Biochemist: The target is a fimbrial protein: MKANVLPAVATALALSATMTSSVYAADGVINFSGLVTDVTCTVEGAAPGTGAVVKDVNLGGVSAARLATAGSRANLTGFTIRIGAPGEGSCTNGRTAMVAFDPTSPAIDVATGRLNIDGYDDPSDTTNAKNVQVEVTSRSGTPINVYTEKSEGVVIADNQATIPLAAQLYASGPATEGKVNTRVGFMIEYAE

The starting minibinder is: MSATLRLLKESDYPEYTEMVATSSIGDRRFVLYRKADSDREFLLVVVNTKTGEKEEHRITVER

This is the structural model for those sequences.
């Protein structure tokens, strides 16, 4: 019987790890293999890990009358998120890129996946519009639930991709005139 | 009225402002944030989109 004397090998490593499972009795295991990818692209020209990327989308002006009835939509505005650049080899051709939204963003209305504007839940607010949300959509206006869904995927070619999106105003009830500003966190997800 | 949507690659978590990875498994969304100016300290947030529950896990990479 010589299993205990196997000199160096993965066996010695494995036995220490299995003792750990009895000593470290875990409540569960989170597998991160799906969270990390070997694809790394610049986002809107910013290198990975070098700071904030900010993209502002101007949805234009609209009268409250266009948003007088719950469920009304207005001012669908296309925008893009650009990743990579020619010659950026870490932005690997053939992989699919998507915009994924940060589900911890405070503006998210989790029941609907729309974005509440500033002041949305403050009845005393006199500066911001009432009963207005922003809805993120596909380029063609199909709603995207930012809490649970992602953009369409775009295949990386020439070490870059341009991911199309749009956004529009949404009436959660009869809207009033005022400022409309909101925000959401985002990240690029890659798939094979 | 005049309207602006801002998309940003930052979190609202204090200290862990850089989003570095996100993924989804079933009803759970995973977001990994890196602590500013650190290469070893991360916050993993797991959001259950059916219940709204969040789990926050501080992770330190050891060498």
């Amino acid at each position: 019987m010589k299993a205990n004397v196997l000199p160096a090998v993965a066996t010695a490593l494995a036995l220490s790890a299995t003792m750990t499972s009895s000593v470290y009795a875990a409540d569960g295991v989170i597998n991160f293999s799906g969270l990390v990818t070997d694809v790394t692209c610049t986002v809107e020209g910013a290198a990975p890990g070098t700071g904030a990327v900010v993209k502002d989308v101007n949805l234009g002006g609209v009268s409250a009358a266009r948003l007088a009835t719950a469920g009304s939509r207005a001012n669908l505005t296309g925008f893009t998120i650009r990743i990579g650049a020619p010659g950026e080899g870490s932005c690997t051709n053939g992989r699919t890129a998507m915009v994924a939204f940060d589900p911890t963003s405070p503006a998210i209305d989790v029941a609907t996946g729309r974005l509440n504007i500033d002041g949305y839940d403050d009845p005393s607010d006199t500066t911001n519009a009432k009963n207005v949300q922003v809805e993120v959509t596909s380029r063609s206006g199909t709603p995207i639930n930012v809490y649970t869904e992602k953009s369409e995927g775009v295949v990386i070619a020439d070490n870059q991709a341009t991911i199309p999106l749009a956004a529009q105003l949404y009436a959660s009830g009869p809207a009033t005139e005022g400022k409309v500003n909101t925000r959401v966190g985002f990240m690029i997800e890659y798939a094979e | 009225m005049s309207a602006t949507l801002r998309l940003l690659k930052e979190s609202d978590y204090p200290e862990y402002t850089e989003m570095v990875a996100t993924s989804s498994i079933g009803d759970r969304r995973f977001v990994l944030y890196r602590k500013a100016d650190s290469d070893r300290e991360f916050l993993l947030v797991v959001v259950n989109t059916k219940t709204g529950e969040k789990e926050e896990h501080r992770i330190t990479v050891e060498r």

Structural biologist: All the structures and outcomes we discuss are computed predictions, not measurements.

Biochemist: What do A3V, L5F and E10R do to the binder?

Structural biologist: They are predicted to be severely damaging, and no reliable complex emerges. In the binder's first strand, Ala3 originally fits against target Leu59, Leu169 and Val180, and Leu5 against target Val134. Larger side chains may crowd these sites, though the charge reversal at loop position 10 could also contribute.

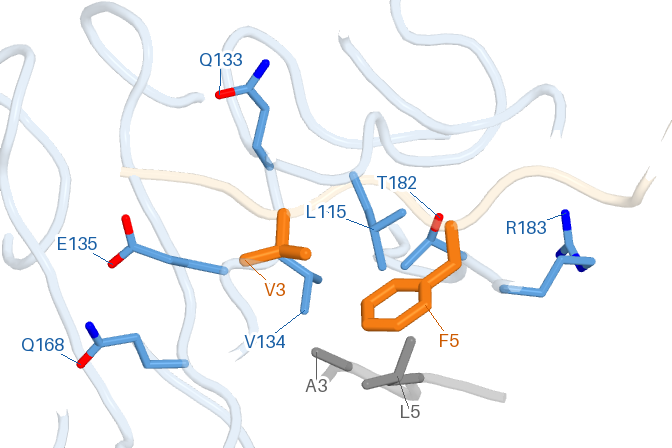
L5F and A3V on the earlier pose near target Leu115, Val134 and Thr182, with old side chains gray, new ones orange and target residues blue. Throughout, dashed lines are the polar contacts of just the one model drawn; a bond that most other predictions lack is treated as absent in the text.

Biochemist: How about M1E, S2T and L44F?

Structural biologist: This mutant is predicted to weaken binding greatly. Binder Met1 starts against target Val62, Ala64, Leu67 and Val180, a nonpolar patch that may suit glutamate poorly. Without a credible pose, I can't separate that from branching at binder Ser2 or enlarging Leu44 beside target Phe32.

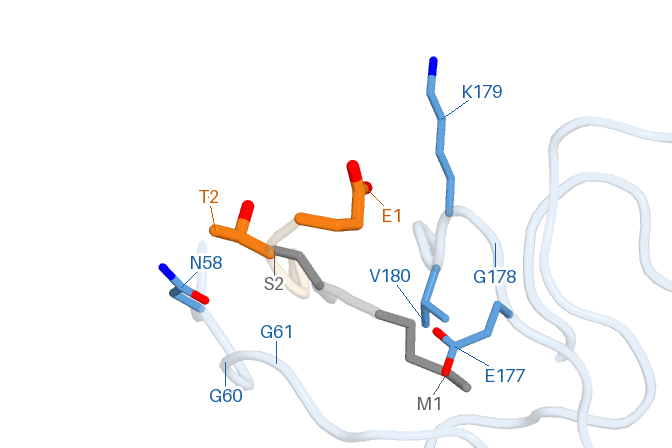
M1E and S2T on the earlier pose, near target Gly60, Glu177 and Val180.

Biochemist: And R6K with K9I?

Structural biologist: The pair is predicted to impair binding sharply, leaving the binder's placement uncertain. Its Arg6 normally forms a salt bridge with target Asp56, while its Lys9 rests on target Val53 and Phe186. Lysine keeps arginine's charge but has less reach, and branched isoleucine may fit poorly where a flexible chain lay.

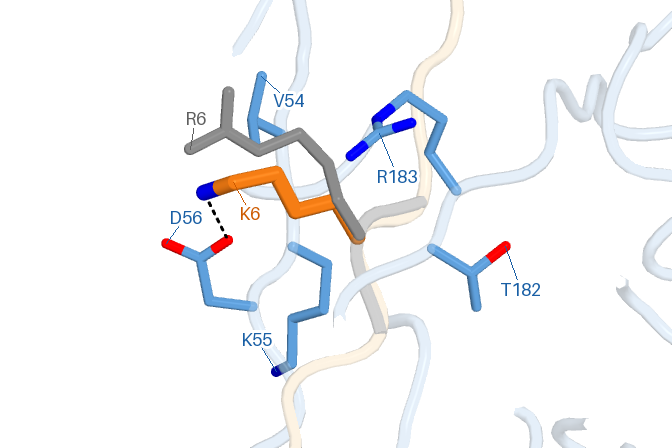
R6K with target Val54, Asp56 and Arg183.

Biochemist: What comes of A3M and T22N?

Structural biologist: They are predicted to be very damaging, with no dependable arrangement of the two chains. Methionine may be too long for the site that binder Ala3 occupies beside target Leu59 and Val180. Binder Thr22 touches target Glu189, however, so its replacement could matter too.

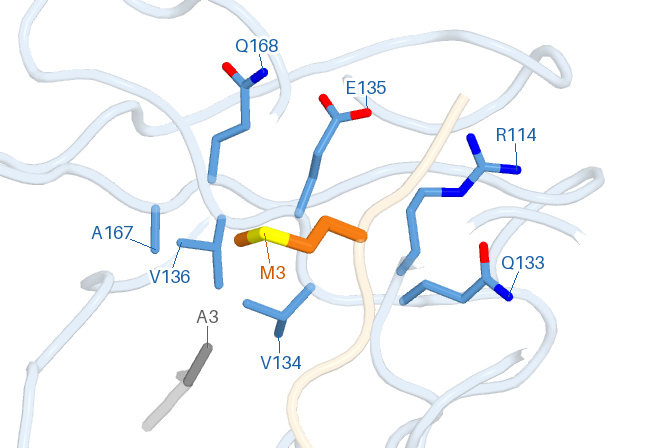
A3M on the earlier pose, near target Val134, Val136 and Ala167.

Biochemist: How does the mutant with R6H, L7H and F30Y fare?

Structural biologist: Binding is predicted to weaken drastically, and the complex cannot be placed reliably. A short, mostly neutral histidine is unlikely to reproduce binder Arg6's salt bridge. The other histidine puts polar atoms where binder Leu7 meets target Phe79, Val184 and Phe186. The effect of adding a hydroxyl to binder Phe30, beside target Ile30, is unresolved.

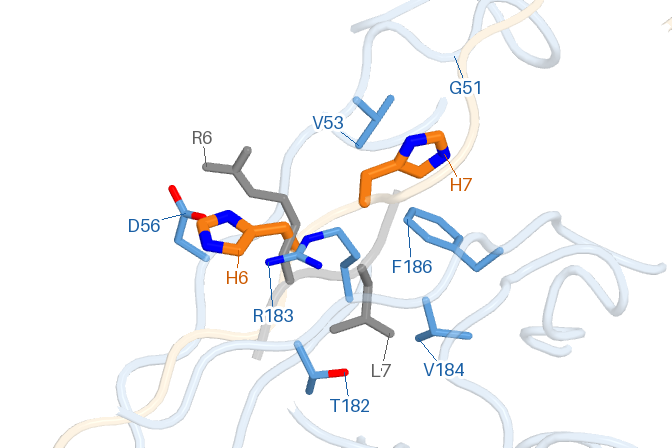
L7H and R6H with target Asp56, Val184 and Phe186.

Biochemist: What happens with L8Y, L44Q and G52L?

Structural biologist: They are predicted to be advantageous, and all three enter the baseline, which until now is the starting design. In the binder's fifth strand, Leu52 lies against target Tyr147, which glycine only grazes. Binder Tyr8 and Gln44 retain contact with target Val54 and Phe32, respectively. Binder Glu10 gains a salt bridge to target Arg183, while binder Lys9 loses a backbone hydrogen bond. The added nonpolar contact plausibly helps, but no substitution is isolated.

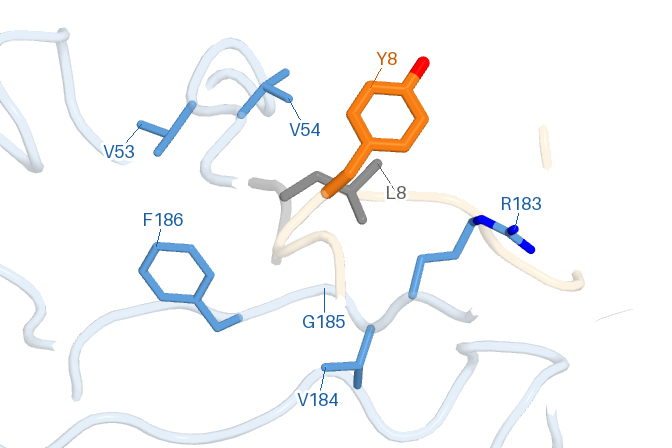
L8Y with target Val54, Val184 and Gly185.

Biochemist: What about L7R, E10R and L32M?

Structural biologist: Together they are predicted to impair binding severely. Binder Arg7 gives up leucine's contacts with target Phe79 and Phe186, and binder Met32 loses target Phe32. The pose shifts, with binder Arg10 meeting target Thr104 instead of Arg183 and binder Ala3 losing its backbone pairing. A charge at the nonpolar site and repulsion from target Arg183 could both dislodge the first strand.

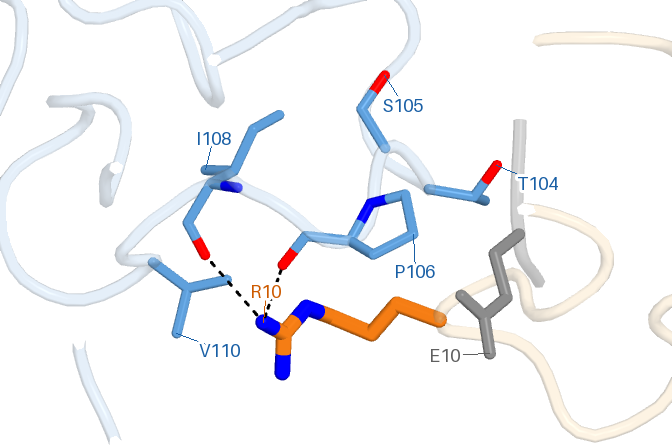
E10R with the old binder laid onto the new pose, near target Thr104, Pro106 and Ile108.

Biochemist: And M1Q with D12N?

Structural biologist: This pair is predicted to strengthen binding, so both join the baseline. Binder Met1, by now resting on target Gly178, becomes a glutamine that just brushes target Gly60 and Gly61. Binder Asn12 hydrogen-bonds to target Thr104, replacing a bond between backbones. As the pose adjusts, binder Arg6 regains target Arg183 and binder Leu7 regains target Val184, though other contacts lapse. The strand may sit better, through either substitution.

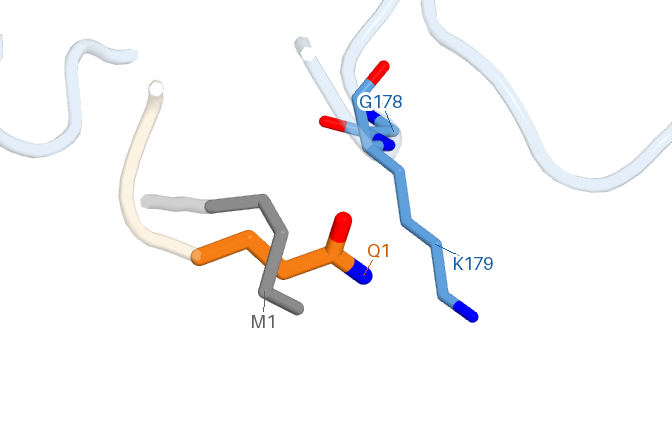
M1Q near target Gly178 and Lys179.

Biochemist: Where do T4N, R6Y and K9M lead?

Structural biologist: They are predicted to be highly damaging, yielding no trustworthy complex. In the baseline, binder Thr4 and Arg6 both meet target Asp56, and binder Lys9 lies along target Val43, Val53 and Phe186. Tyrosine cannot supply arginine's salt bridge, which is one plausible cause among the three changes.

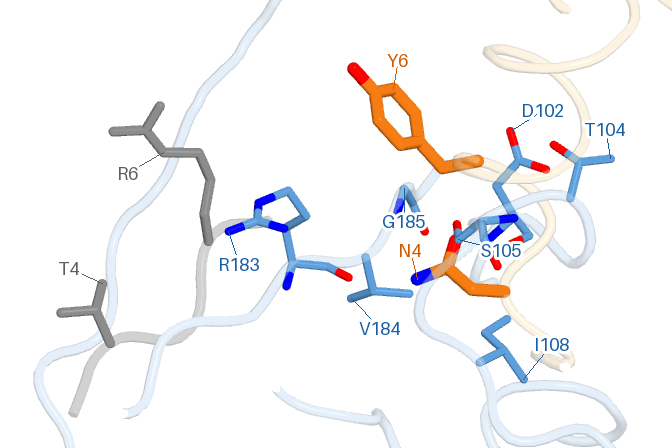
T4N and R6Y on the earlier pose, near target Asp102, Arg183 and Val184.

Biochemist: What do I25N, L32F and F42Y do?

Structural biologist: They are predicted to be tolerated, with essentially no change, and the baseline stays. Binder positions 25 and 42 make no consistent target contact before or after. Phenylalanine at binder position 32 meets the target's own Phe32, as leucine does, so it seems to do the same nonpolar job.

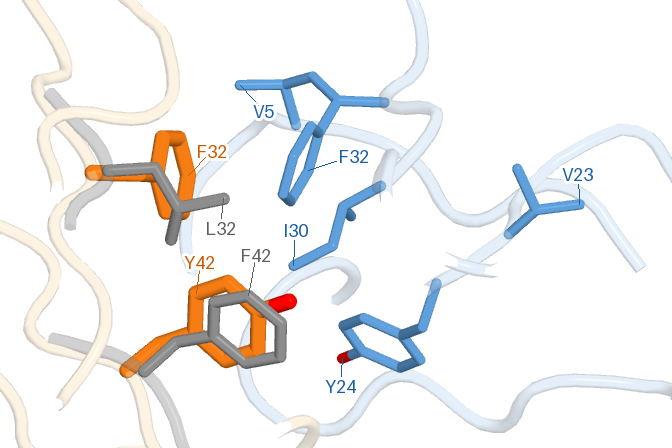
L32F and F42Y with target Tyr24, Ile30 and Phe32.

Biochemist: How about T22F, L32W and T49H?

Structural biologist: This combination is predicted to weaken binding substantially. Binder Phe22 reaches target Ala100, Phe101 and Phe186 but leaves target Glu189, and binder Ser24 loses its hydrogen bonds to that glutamate. Binder Trp32 disengages from target Phe32. These losses may outweigh the new packing and binder His49's hydrogen bond to the backbone of target Thr148.

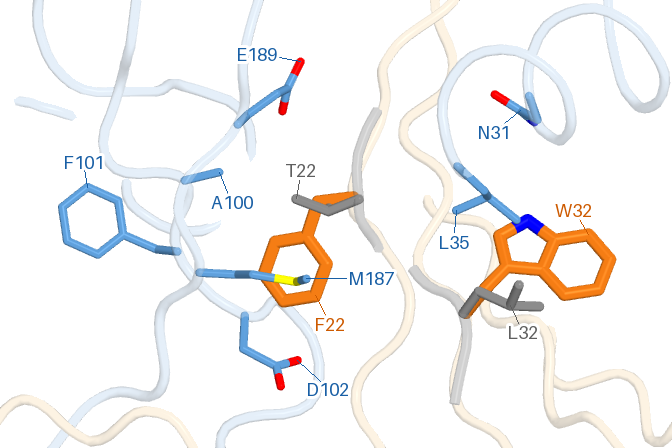
T22F and L32W with target Leu35, Phe101, Met187 and Glu189.

Biochemist: And L7E, K9D and N12L?

Structural biologist: The mutant is predicted to be severely damaging, with no convincing bound structure. Carboxylates at binder positions 7 and 9 would face nonpolar residues around target Phe186, where shedding water is probably costly. Leucine also lacks the amide through which binder Asn12 can bond to target Thr104.

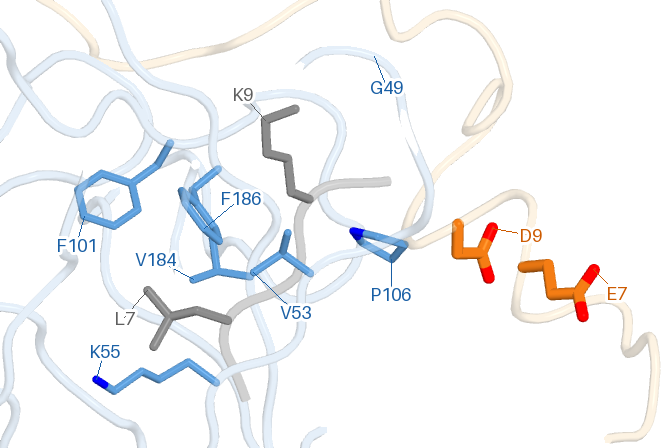
L7E and K9D on the earlier pose, near target Val53, Val184 and Phe186.

Biochemist: What follows from L7W, T22V and Y33F?

Structural biologist: They are predicted to impair binding greatly, and the binder finds no reliable position. Tryptophan may be too bulky for binder Leu7's site by target Phe79 and Phe186. The other substitutions each remove a hydroxyl, including the one linking binder Tyr33 to target Asp102, so the blame may be shared.

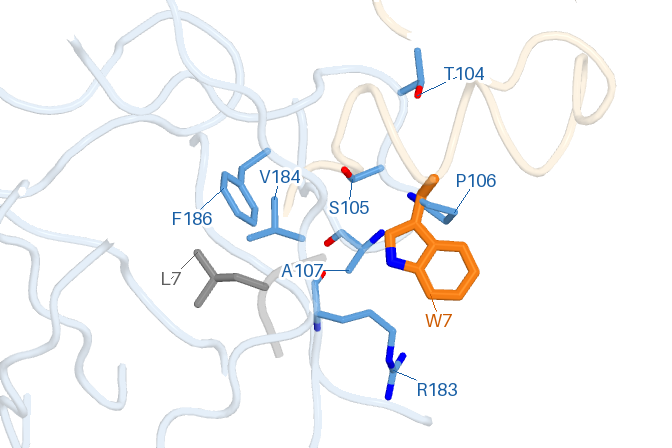
L7W on the earlier pose, near target Pro106, Val184 and Phe186.

Biochemist: What happens with L5V, Y8W and V20W?

Structural biologist: Binding is predicted to weaken sharply, although the backbone pairing survives. Binder Val5 and Trp8 both lose contact with target Arg183, and binder Trp20 makes no lasting contact where valine skims target Met187. Valine may underfill the site at position 5, but these modest changes don't fully explain so large a drop.

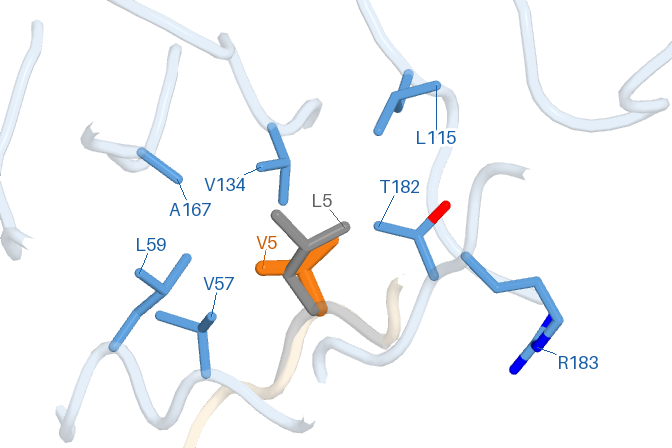
L5V with target Val57, Val134, Thr182 and Arg183.

Biochemist: And Y8W alongside S23Q and E53I?

Structural biologist: That mutant is predicted to be damaging, though less severely. Binder Trp8 keeps its backbone bonds and touches target Arg183, but lacks tyrosine's packing against target Val184 and Gly185. Binder Gln23 meets target Gly34 instead of Phe32, while binder position 53 stays peripheral. Both tryptophan mutants fall behind, suggesting tyrosine fits better, though neither tests that alone.

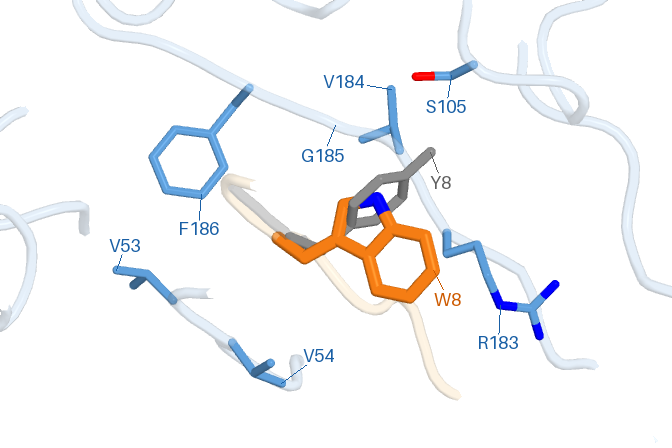
Y8W with target Arg183, Val184, Gly185 and Phe186.

Biochemist: How do L5I and R63N fare?

Structural biologist: They are predicted to impair binding. Binder Ile5 adds packing against target Val57, Leu59 and Leu115 but loses Arg183, and binder Thr4 slips off target Asp56. Binder position 63 has no stable target contact either way, so I suspect isoleucine's branching near the backbone. Touching more residues need not mean fitting better.

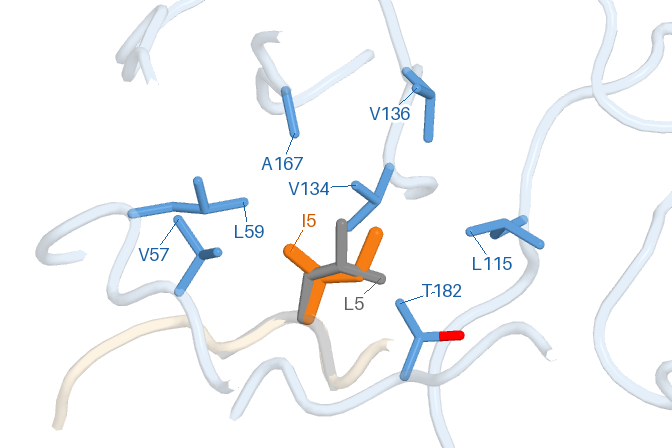
L5I with target Val57, Leu59, Leu115 and Val134.

Biochemist: What about L5D and L32I?

Structural biologist: The pair is predicted to be extremely damaging, and no credible complex forms. Aspartate would bury a charge where binder Leu5 meets target Val134. That seems a likelier cause than the conservative change at binder position 32, though the two aren't separated.

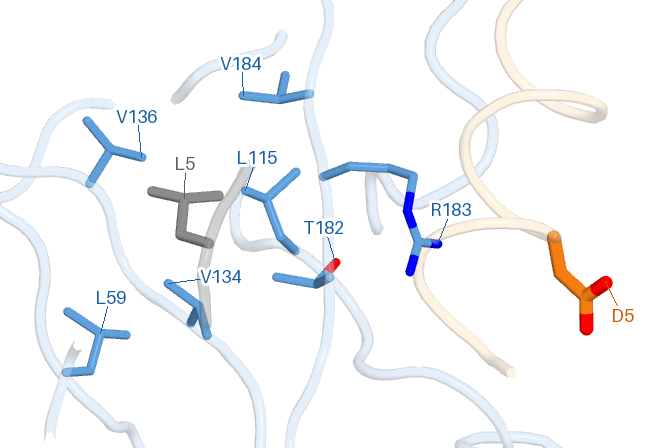
L5D on the earlier pose, near target Leu59, Leu115, Val134 and Val184.

Biochemist: Which design comes out best overall?

Structural biologist: The one carrying M1Q, L8Y, D12N, L44Q and G52L, which is predicted to bind far better than the starting design and has a confidently modelled interface. Its sequence is: QSATLRLYKESNYPEYTEMVATSSIGDRRFVLYRKADSDREFLQVVVNTKTLEKEEHRITVER

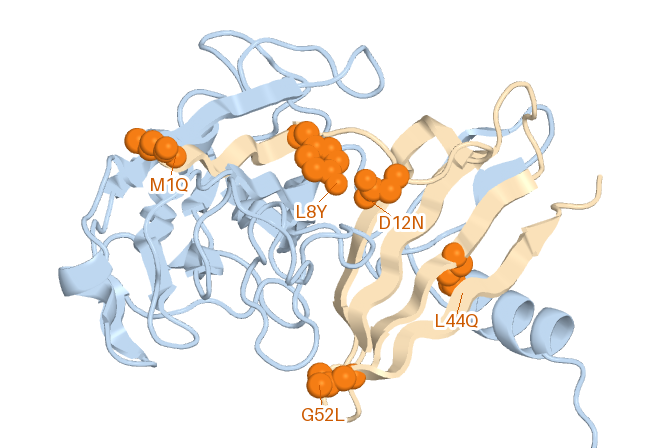
The whole final complex, with the target pale blue, the binder pale orange and the side chains that differ from the start as orange spheres.

Biochemist: So what does this target want from a binder?

Structural biologist: The predictions favor a strand, binder residues 3 to 9, that pairs its backbone with target Val53 to Gly60 on one side and Val180 to Phe186 on the other. Along it, they favor a small Ala3, leucines at 5 and 7 for the nonpolar sites, Arg6 for target Asp56, Tyr8 against target Arg183 to Gly185, and the long chain of Lys9 over target Phe186.

Elsewhere, the preferred binder offers hydrogen bonds from Asn12, Ser24 and Tyr33 to target Thr104, Glu189 and Asp102, respectively. It keeps a compact Thr22, puts leucine or phenylalanine at position 32 against target Phe32, and covers target Tyr147 with its Val47 and Leu52.

The predictions disfavor charge or altered shape at binder positions 5 and 7, extra bulk at 3 and 22, and replacing Arg6 or Lys9. Because every mutant combines substitutions, these preferences for individual positions remain inferences.